Substitutions in a minibinder against a Mangrovibacterium four helix bundle protein

The binder covered a helical face of a four helix bundle protein from Mangrovibacterium, where nonpolar side chains and small serines and alanines lay among arginines and lysines. All structures and effects reported here came from computational prediction, and none was measured.

Target sequence: MTTPDQINFRNEMKIRLRTFVLDLLKMTEQIPYSQESKTLKAQLIRSGSSVYANYRAACRARSRNEFFAKLSIVVEEADETEMWLDLLILSEISNNDQTKRLHNESLEILKIMATARKNSN

Starting binder, a minibinder of 71 residues: MSNTLEEQARVLVEALDKFDPEEEMTLEKAIEITKKVADELGIELEATEETIELVAEFFDLDEDEVEEALQ

At the start, the binder's first helix lay across target Leu22, Leu25, Ile45 and Tyr52, and its third helix met the target from Ile45 to Asn54. Substitutions always refer to the binder. Each mutant was made from the running best, initially the starting binder, and compared with it.

The mutant p.Val11Ile/p.Pro21Asp/p.Met25Leu/p.Glu57Phe was predicted to be neutral and was not kept. Binder Pro21 had only grazed target Arg60, whereas Asp21 formed salt bridges with target Lys14, Arg56 and Arg60. Binder Phe57 lay against target Ser49, Ser50 and Ala53, giving up the glutamate's salt bridge to Arg46 and hydrogen bonds to Ser50 and Asn54. The other substitutions made little or no contact. Gains and losses may have cancelled.

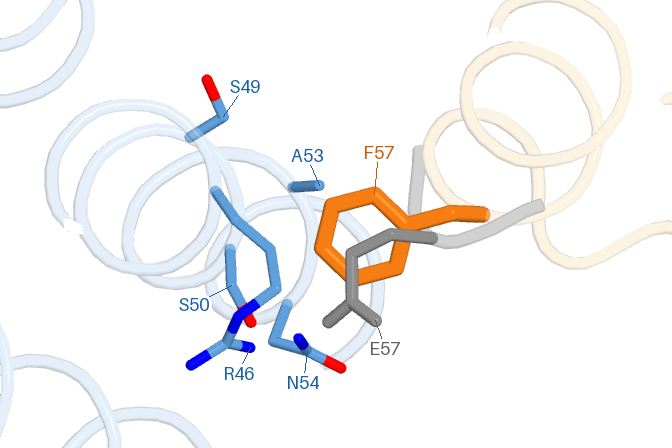
Binder p.Glu57Phe beside target Arg46, Ser49, Ser50, Ala53 and Asn54, with the old side chain gray, the new one orange and target residues blue, as in all close-ups. In every panel, a dashed line is a polar contact in that particular model; the discussion ignores those that don't recur across predictions.

With p.Leu5Glu/p.Arg10Thr/p.Glu57Arg, predicted affinity decreased sharply, and no reliable binding arrangement emerged. Binder Leu5 had covered target Ala42 and Ile45, a nonpolar spot ill suited to a charge, and binder Arg10 had reached target Leu25 and Glu29. Arginine at binder position 57 would also face the like charge of target Arg46. Any of these could have contributed.

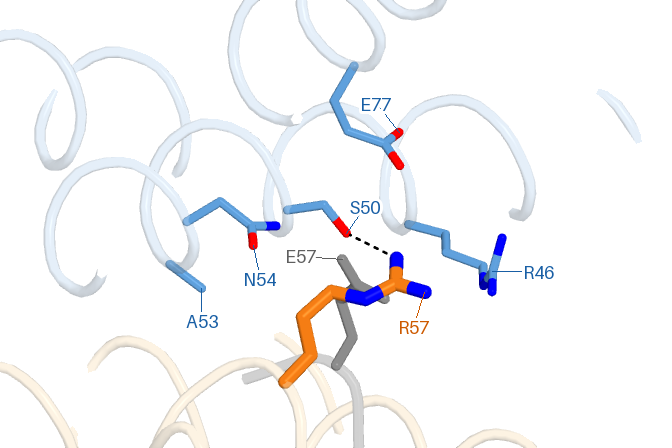
Binder p.Glu57Arg with target Arg46, Ser50, Ala53, Asn54 and Glu77.

For p.Ser2Glu/p.Glu6Thr/p.Ala9Ser/p.Glu23Asp, the modelled interface deteriorated greatly, again leaving the binder's placement uncertain. Binder positions 2 and 23 had made no lasting contact. Binder Glu6, however, had spanned target Leu25, Thr28, Glu29, Lys41 and Ile45, and binder Ala9 had rested on target Leu25. A shorter side chain and an added hydroxyl probably suited this largely nonpolar patch poorly.

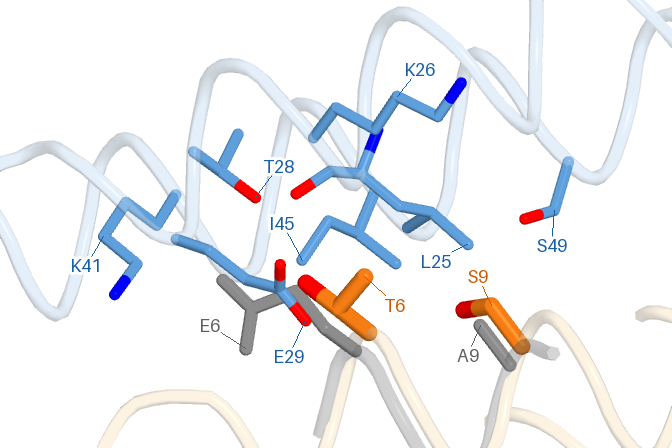
Binder p.Glu6Thr and p.Ala9Ser, laid onto the earlier design's pose, near target Leu25, Thr28, Glu29, Lys41 and Ile45.

The pair p.Pro21Asp/p.Met25Leu was predicted to be beneficial and became the running best. Binder Asp21 formed salt bridges with target Lys14 and Arg56, and the backbone of nearby binder Phe19 gained a hydrogen bond to Arg56, although binder Asp17 lost its bridge to that arginine. Binder Leu25, like the methionine, made no steady contact. Placing a carboxylate among positive charges was the likelier cause, though the substitutions were not tested singly.

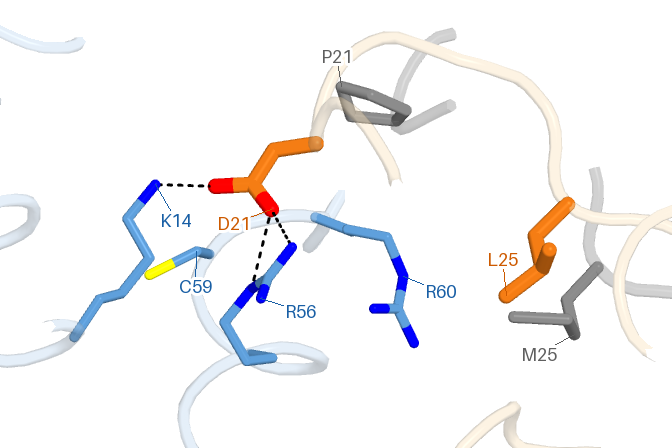
Binder p.Pro21Asp and p.Met25Leu with target Lys14, Arg56, Cys59 and Arg60.

Predicted affinity increased with p.Leu5Pro/p.Glu57Phe/p.Phe58Thr, and all three substitutions were carried forward. Binder Pro5 kept the leucine's contacts with target Ala42 and Ile45. Binder Phe57 traded hydrogen bonds for packing against target Arg46, Ser49 and Ser50, and removed a negative charge from beside target Glu77. Binder Phe58 had covered target Ser49 and Ala53; Thr58 hardly reached Ala53, and binder Leu12 and Leu16 picked up those contacts. Since Phe57 had also appeared in a neutral mutant, its value may have depended on a smaller neighbour.

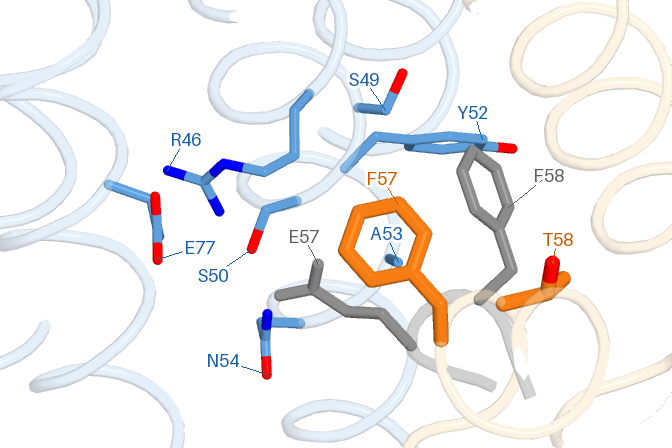
Binder p.Glu57Phe and p.Phe58Thr with target Arg46, Ser49, Ser50, Ala53, Asn54 and Glu77.

The mutant p.Pro5Tyr/p.Phe57Gln was expected to hurt and was set aside. Binder Tyr5 touched the same target residues as the proline. Binder Gln57 made hydrogen bonds to target Arg46 and Ser49 but retained packing only on Ser50, and binder Leu12 left target Ser49. In this setting, polar bonds seemed a poor exchange for a ring's broad cover, although the tyrosine's bulk could also have mattered.

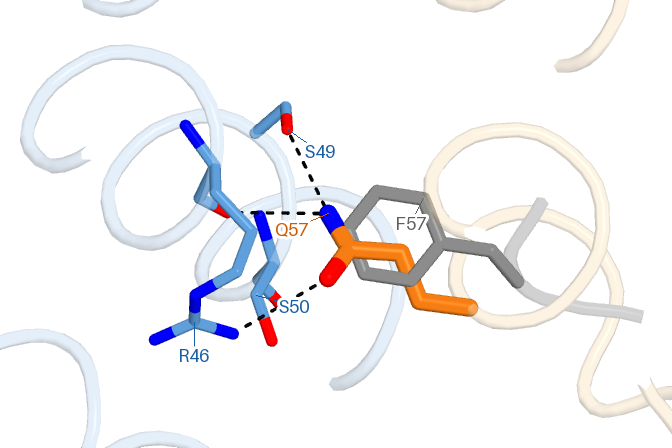
Binder p.Phe57Gln with target Arg46, Ser49 and Ser50.

The modelled interface improved with p.Lys35Arg/p.Val37Ala/p.Ala47Gly/p.Asp60Gly, which became the running best. Only binder position 60 touched the target: the aspartate had packed against target Ala57 and paired with Lys70, whereas the glycine bonded to Lys70 through its backbone. Binder Leu12 gained target Tyr52, and binder Glu6 lost its bridge to target Lys41. Glycine's flexibility may have let the loop settle, but the contacts did not clearly explain the gain.

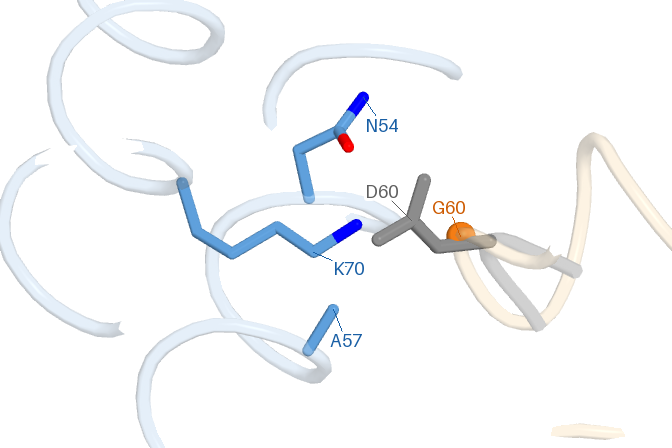
Binder p.Asp60Gly with target Asn54, Ala57 and Lys70.

The mutant p.Ala9Leu/p.Arg10Gly/p.Asp21Glu/p.Phe59Leu was predicted to be strongly deleterious and could not be placed with confidence. Binder Ala9 and Arg10 had both rested on target Leu25; leucine may have crowded that spot, while glycine removed a side chain and tends to weaken helices. Binder Asp21, by then paired with target Lys14, Arg56 and Arg60, was lengthened, and binder Phe59, whose backbone had bonded to target Arg60, lost its ring. The causes could not be separated.

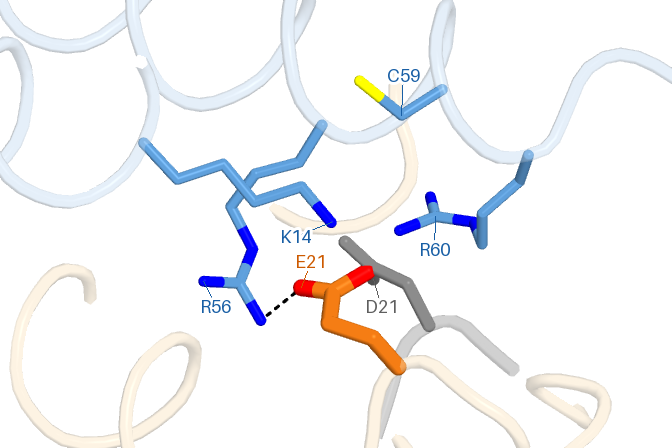
Binder p.Asp21Glu with target Lys14, Arg56, Cys59 and Arg60.

A large decrease in predicted affinity followed p.Gln8Arg/p.Phe19Leu/p.Thr58Ile/p.Phe59Arg. Binder Arg8 stayed off the target, and binder Leu19 kept the phenylalanine's contacts with target Arg56 and Arg60. The backbone hydrogen bond to Arg60 shifted from binder position 59 to Ile58, leaving binder Arg59 only brushing target Arg60 and Lys70. Repulsion between like charges was a plausible cause, as was the loss of aromatic side chains.

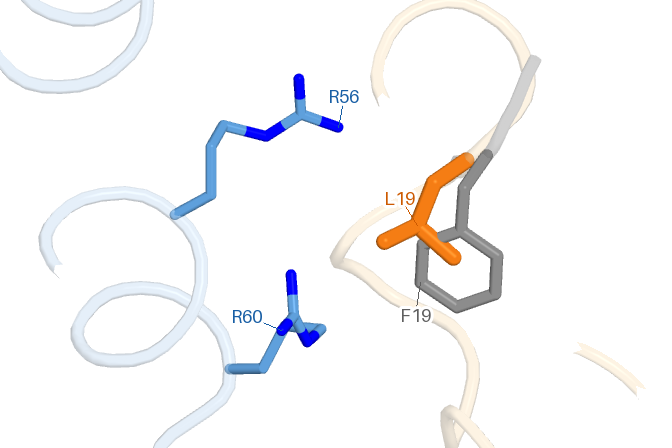
Binder p.Phe19Leu with target Arg56 and Arg60.

With p.Glu6Trp/p.Leu12Met/p.Leu16Gln/p.Phe59Tyr, the modelled interface deteriorated. Binder Trp6 added hydrogen bonds to target Glu29 and the backbone of target Leu25, binder Met12 extended to target Ala53, and binder Tyr59 kept the backbone bond to target Arg60. Binder Gln16 still met target Tyr52 and Arg56 but lost the leucine's contact with Ala53, and binder Phe57 lost target Arg46. A poorer fit in this central patch may have outweighed the new bonds.

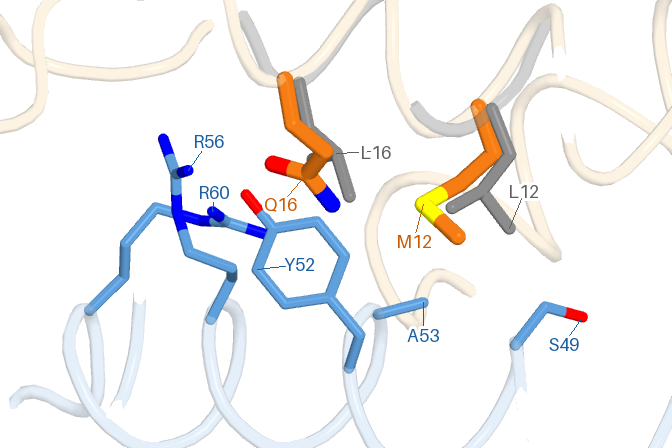
Binder p.Leu16Gln and p.Leu12Met with target Ser49, Tyr52, Ala53, Arg56 and Arg60.

Predicted affinity was essentially unchanged by p.Lys18Gln/p.Glu22Asp/p.Ile52Val, so the running best stood. None of these binder positions held a steady contact with the target before or after, which fitted their tolerance of mild changes.

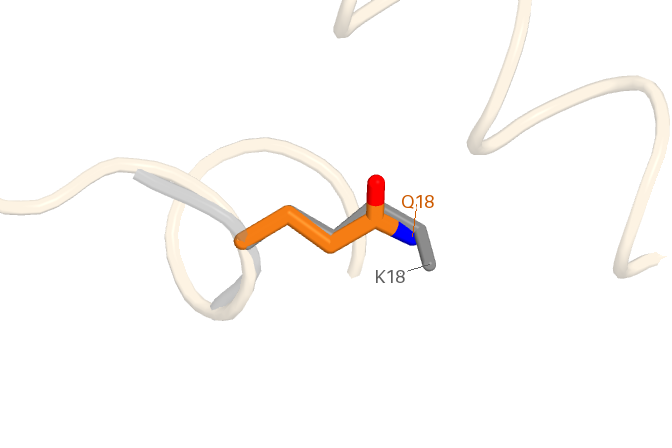
Binder p.Lys18Gln, with no target residue close enough to be drawn.

The mutant p.Leu12Met/p.Leu16Tyr/p.Asp21Asn was predicted to be deleterious. Binder Asn21, similar in shape to aspartate but uncharged, lost all steady contact, and the bond from binder Phe19 to target Arg56 disappeared. Binder Tyr16 gained a hydrogen bond to target Arg60 but lost Ala53, which binder Met12 again reached, while binder Phe57 again lost target Arg46. The missing charge was a likely contributor, alongside the altered central packing.

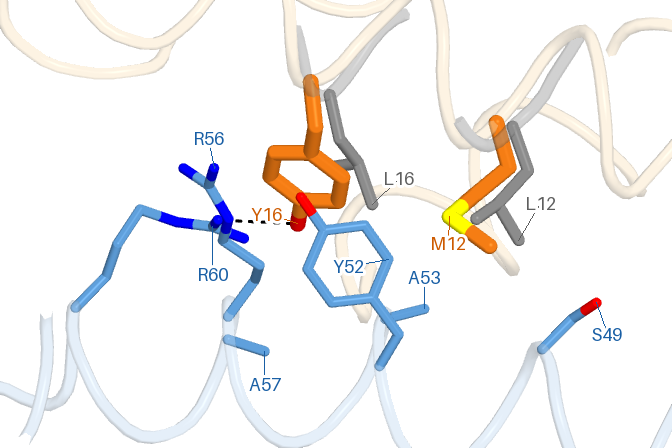
Binder p.Leu16Tyr and p.Leu12Met with target Ser49, Tyr52, Ala53, Arg56 and Arg60.

For p.Arg10Trp/p.Phe59Trp, the predicted effect was neutral, and neither substitution was kept. Binder Trp10 covered target Leu22 as well as Leu25, which the arginine had already touched, and binder Trp59 preserved the backbone bond to target Arg60. Both positions apparently had room for a large ring, with no net benefit from the pair.

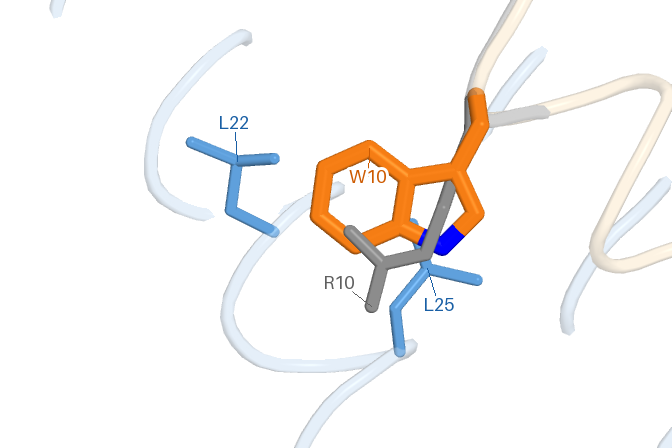
Binder p.Arg10Trp with target Leu22 and Leu25.

The mutant p.Asp21Tyr/p.Thr58Met was expected to hurt severely. Binder Tyr21 had no lasting contact in place of the aspartate's salt bridges, and binder Phe19 again lost its bond to target Arg56. Binder Met58, like the threonine, merely skimmed target Ala53. The contacts therefore pointed to position 21, where a bulky neutral ring offered the positive cluster no counter-charge.

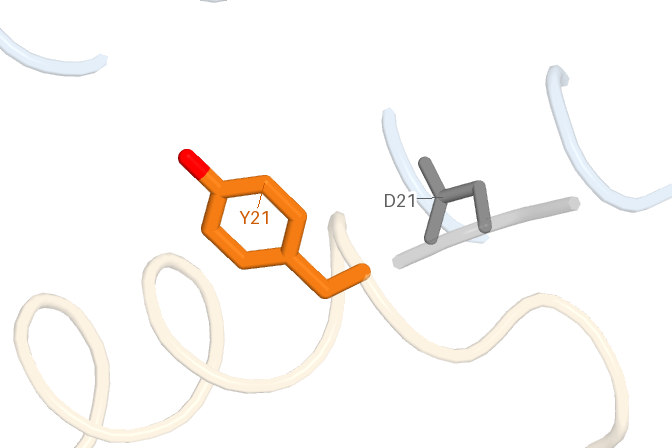
Binder p.Asp21Tyr, with the old binder laid onto the new pose and no target residue close enough to be drawn.

Predicted affinity decreased with p.Gln8Tyr/p.Arg10Glu/p.Asp21Glu/p.Thr58Ile. Binder Glu21 kept the charge but paired only with target Arg56, losing Lys14 and Arg60, and the backbone bond from binder Phe19 went too. Binder Glu10 had only slight contact with target Leu25, while binder Tyr8 and Ile58 stayed marginal to the interface. This suggested that length mattered at position 21 as well as charge, though weaker packing at position 10 may have shared the cost.

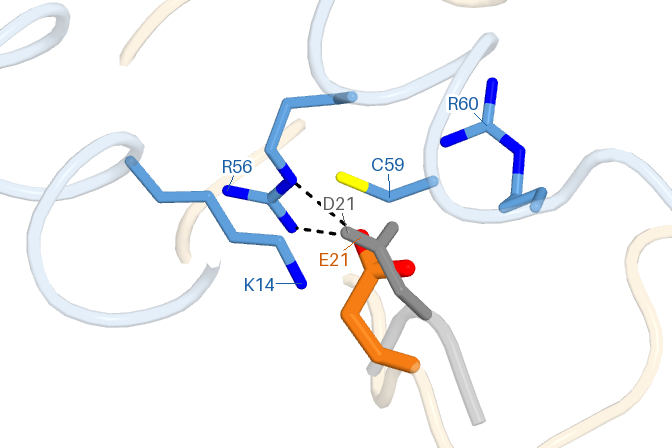
Binder p.Asp21Glu with target Lys14, Arg56, Cys59 and Arg60.

The pair p.Leu25Glu/p.Phe59Gln made the modelled interface deteriorate markedly. Binder Glu25 formed a salt bridge with target Arg60, which the leucine had scarcely touched, and binder Gln59 kept its backbone bond there. However, binder Asp21 lost its bridge to target Lys14 and its packing on Arg56, and binder Phe19 lost its hydrogen bond. The added acid may have pulled the loop out of position, or the ring at position 59 may have supported the binder's own fold.

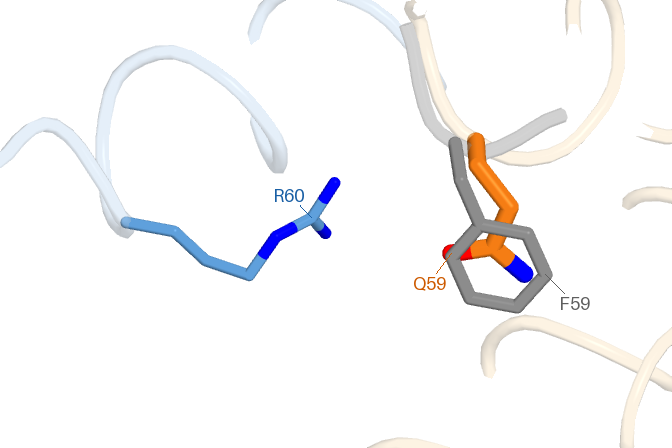
Binder p.Phe59Gln with target Arg60.

The mutant p.Glu6Thr/p.Glu14Leu/p.Gly47Phe/p.Phe59Leu was predicted to be highly deleterious. Binder Thr6 only grazed target Leu25, Lys41 and Ile45, whereas the glutamate had packed against Leu25 and Ile45. Binder Leu14 and Phe47 lay off the interface, and binder Leu59 retained the backbone bond to target Arg60. Lost reach at position 6 was the visible change, but effects within the binder could not be excluded.

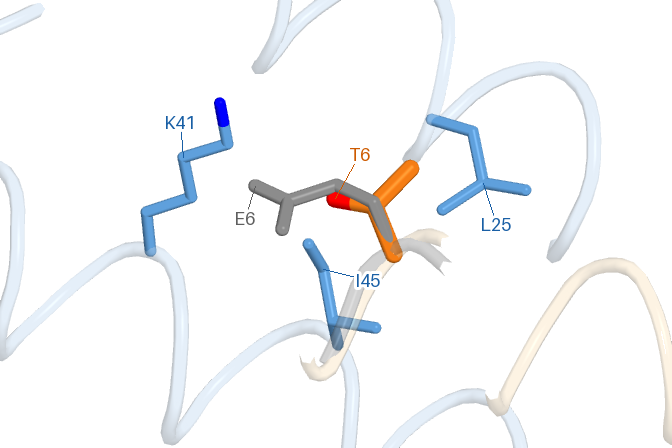
Binder p.Glu6Thr with target Leu25, Lys41 and Ile45.

The best design overall was thus p.Leu5Pro/p.Pro21Asp/p.Met25Leu/p.Lys35Arg/p.Val37Ala/p.Ala47Gly/p.Glu57Phe/p.Phe58Thr/p.Asp60Gly. Its interface was modelled with confidence and was predicted to be far better than that of the starting binder.

Final binder: MSNTPEEQARVLVEALDKFDDEEELTLEKAIEITRKAADELGIELEGTEETIELVAFTFGLDEDEVEEALQ

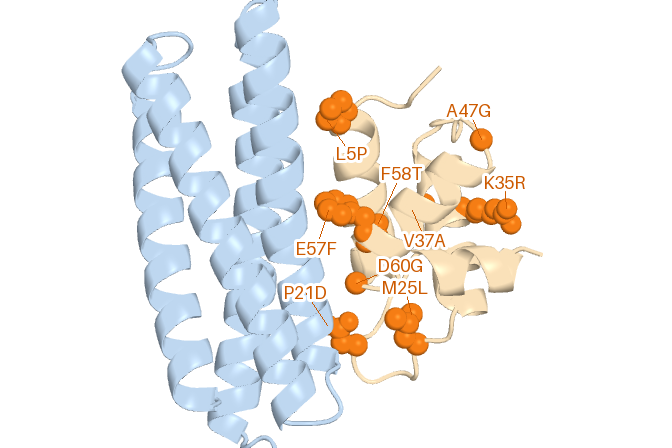
The whole final complex, with the target pale blue, the binder pale orange and side chains that differ from the start as orange spheres.

The predictions favored a short acidic side chain at binder position 21, facing target Lys14, Arg56 and Arg60, supported by backbone hydrogen bonds from binder Phe19, Phe59 and Gly60 to target Arg56, Arg60 and Lys70 respectively. Along the first helix, they favored Pro5 over target Ala42 and Ile45, a small Ala9 between longer side chains at positions 6 and 10 around target Leu25, and leucines at positions 12 and 16 around target Tyr52. Binder Val13 and Asp17, never varied, completed this face near target Arg18. On the third helix, the preferred combination was Phe57 over target Arg46, Ser49 and Ser50, a small residue beside it at 58, and an aromatic ring at 59.

The predictions disfavored mutants that replaced binder Asp21, put threonine at position 6, shortened position 10, replaced the central leucines, removed the ring at 59, or brought arginine to 57 or 59 near the target's positive charges. Because substitutions always came in groups, these preferences remained inferences. Extra hydrogen bonds or salt bridges did not reliably raise predicted affinity when existing contacts were lost with them.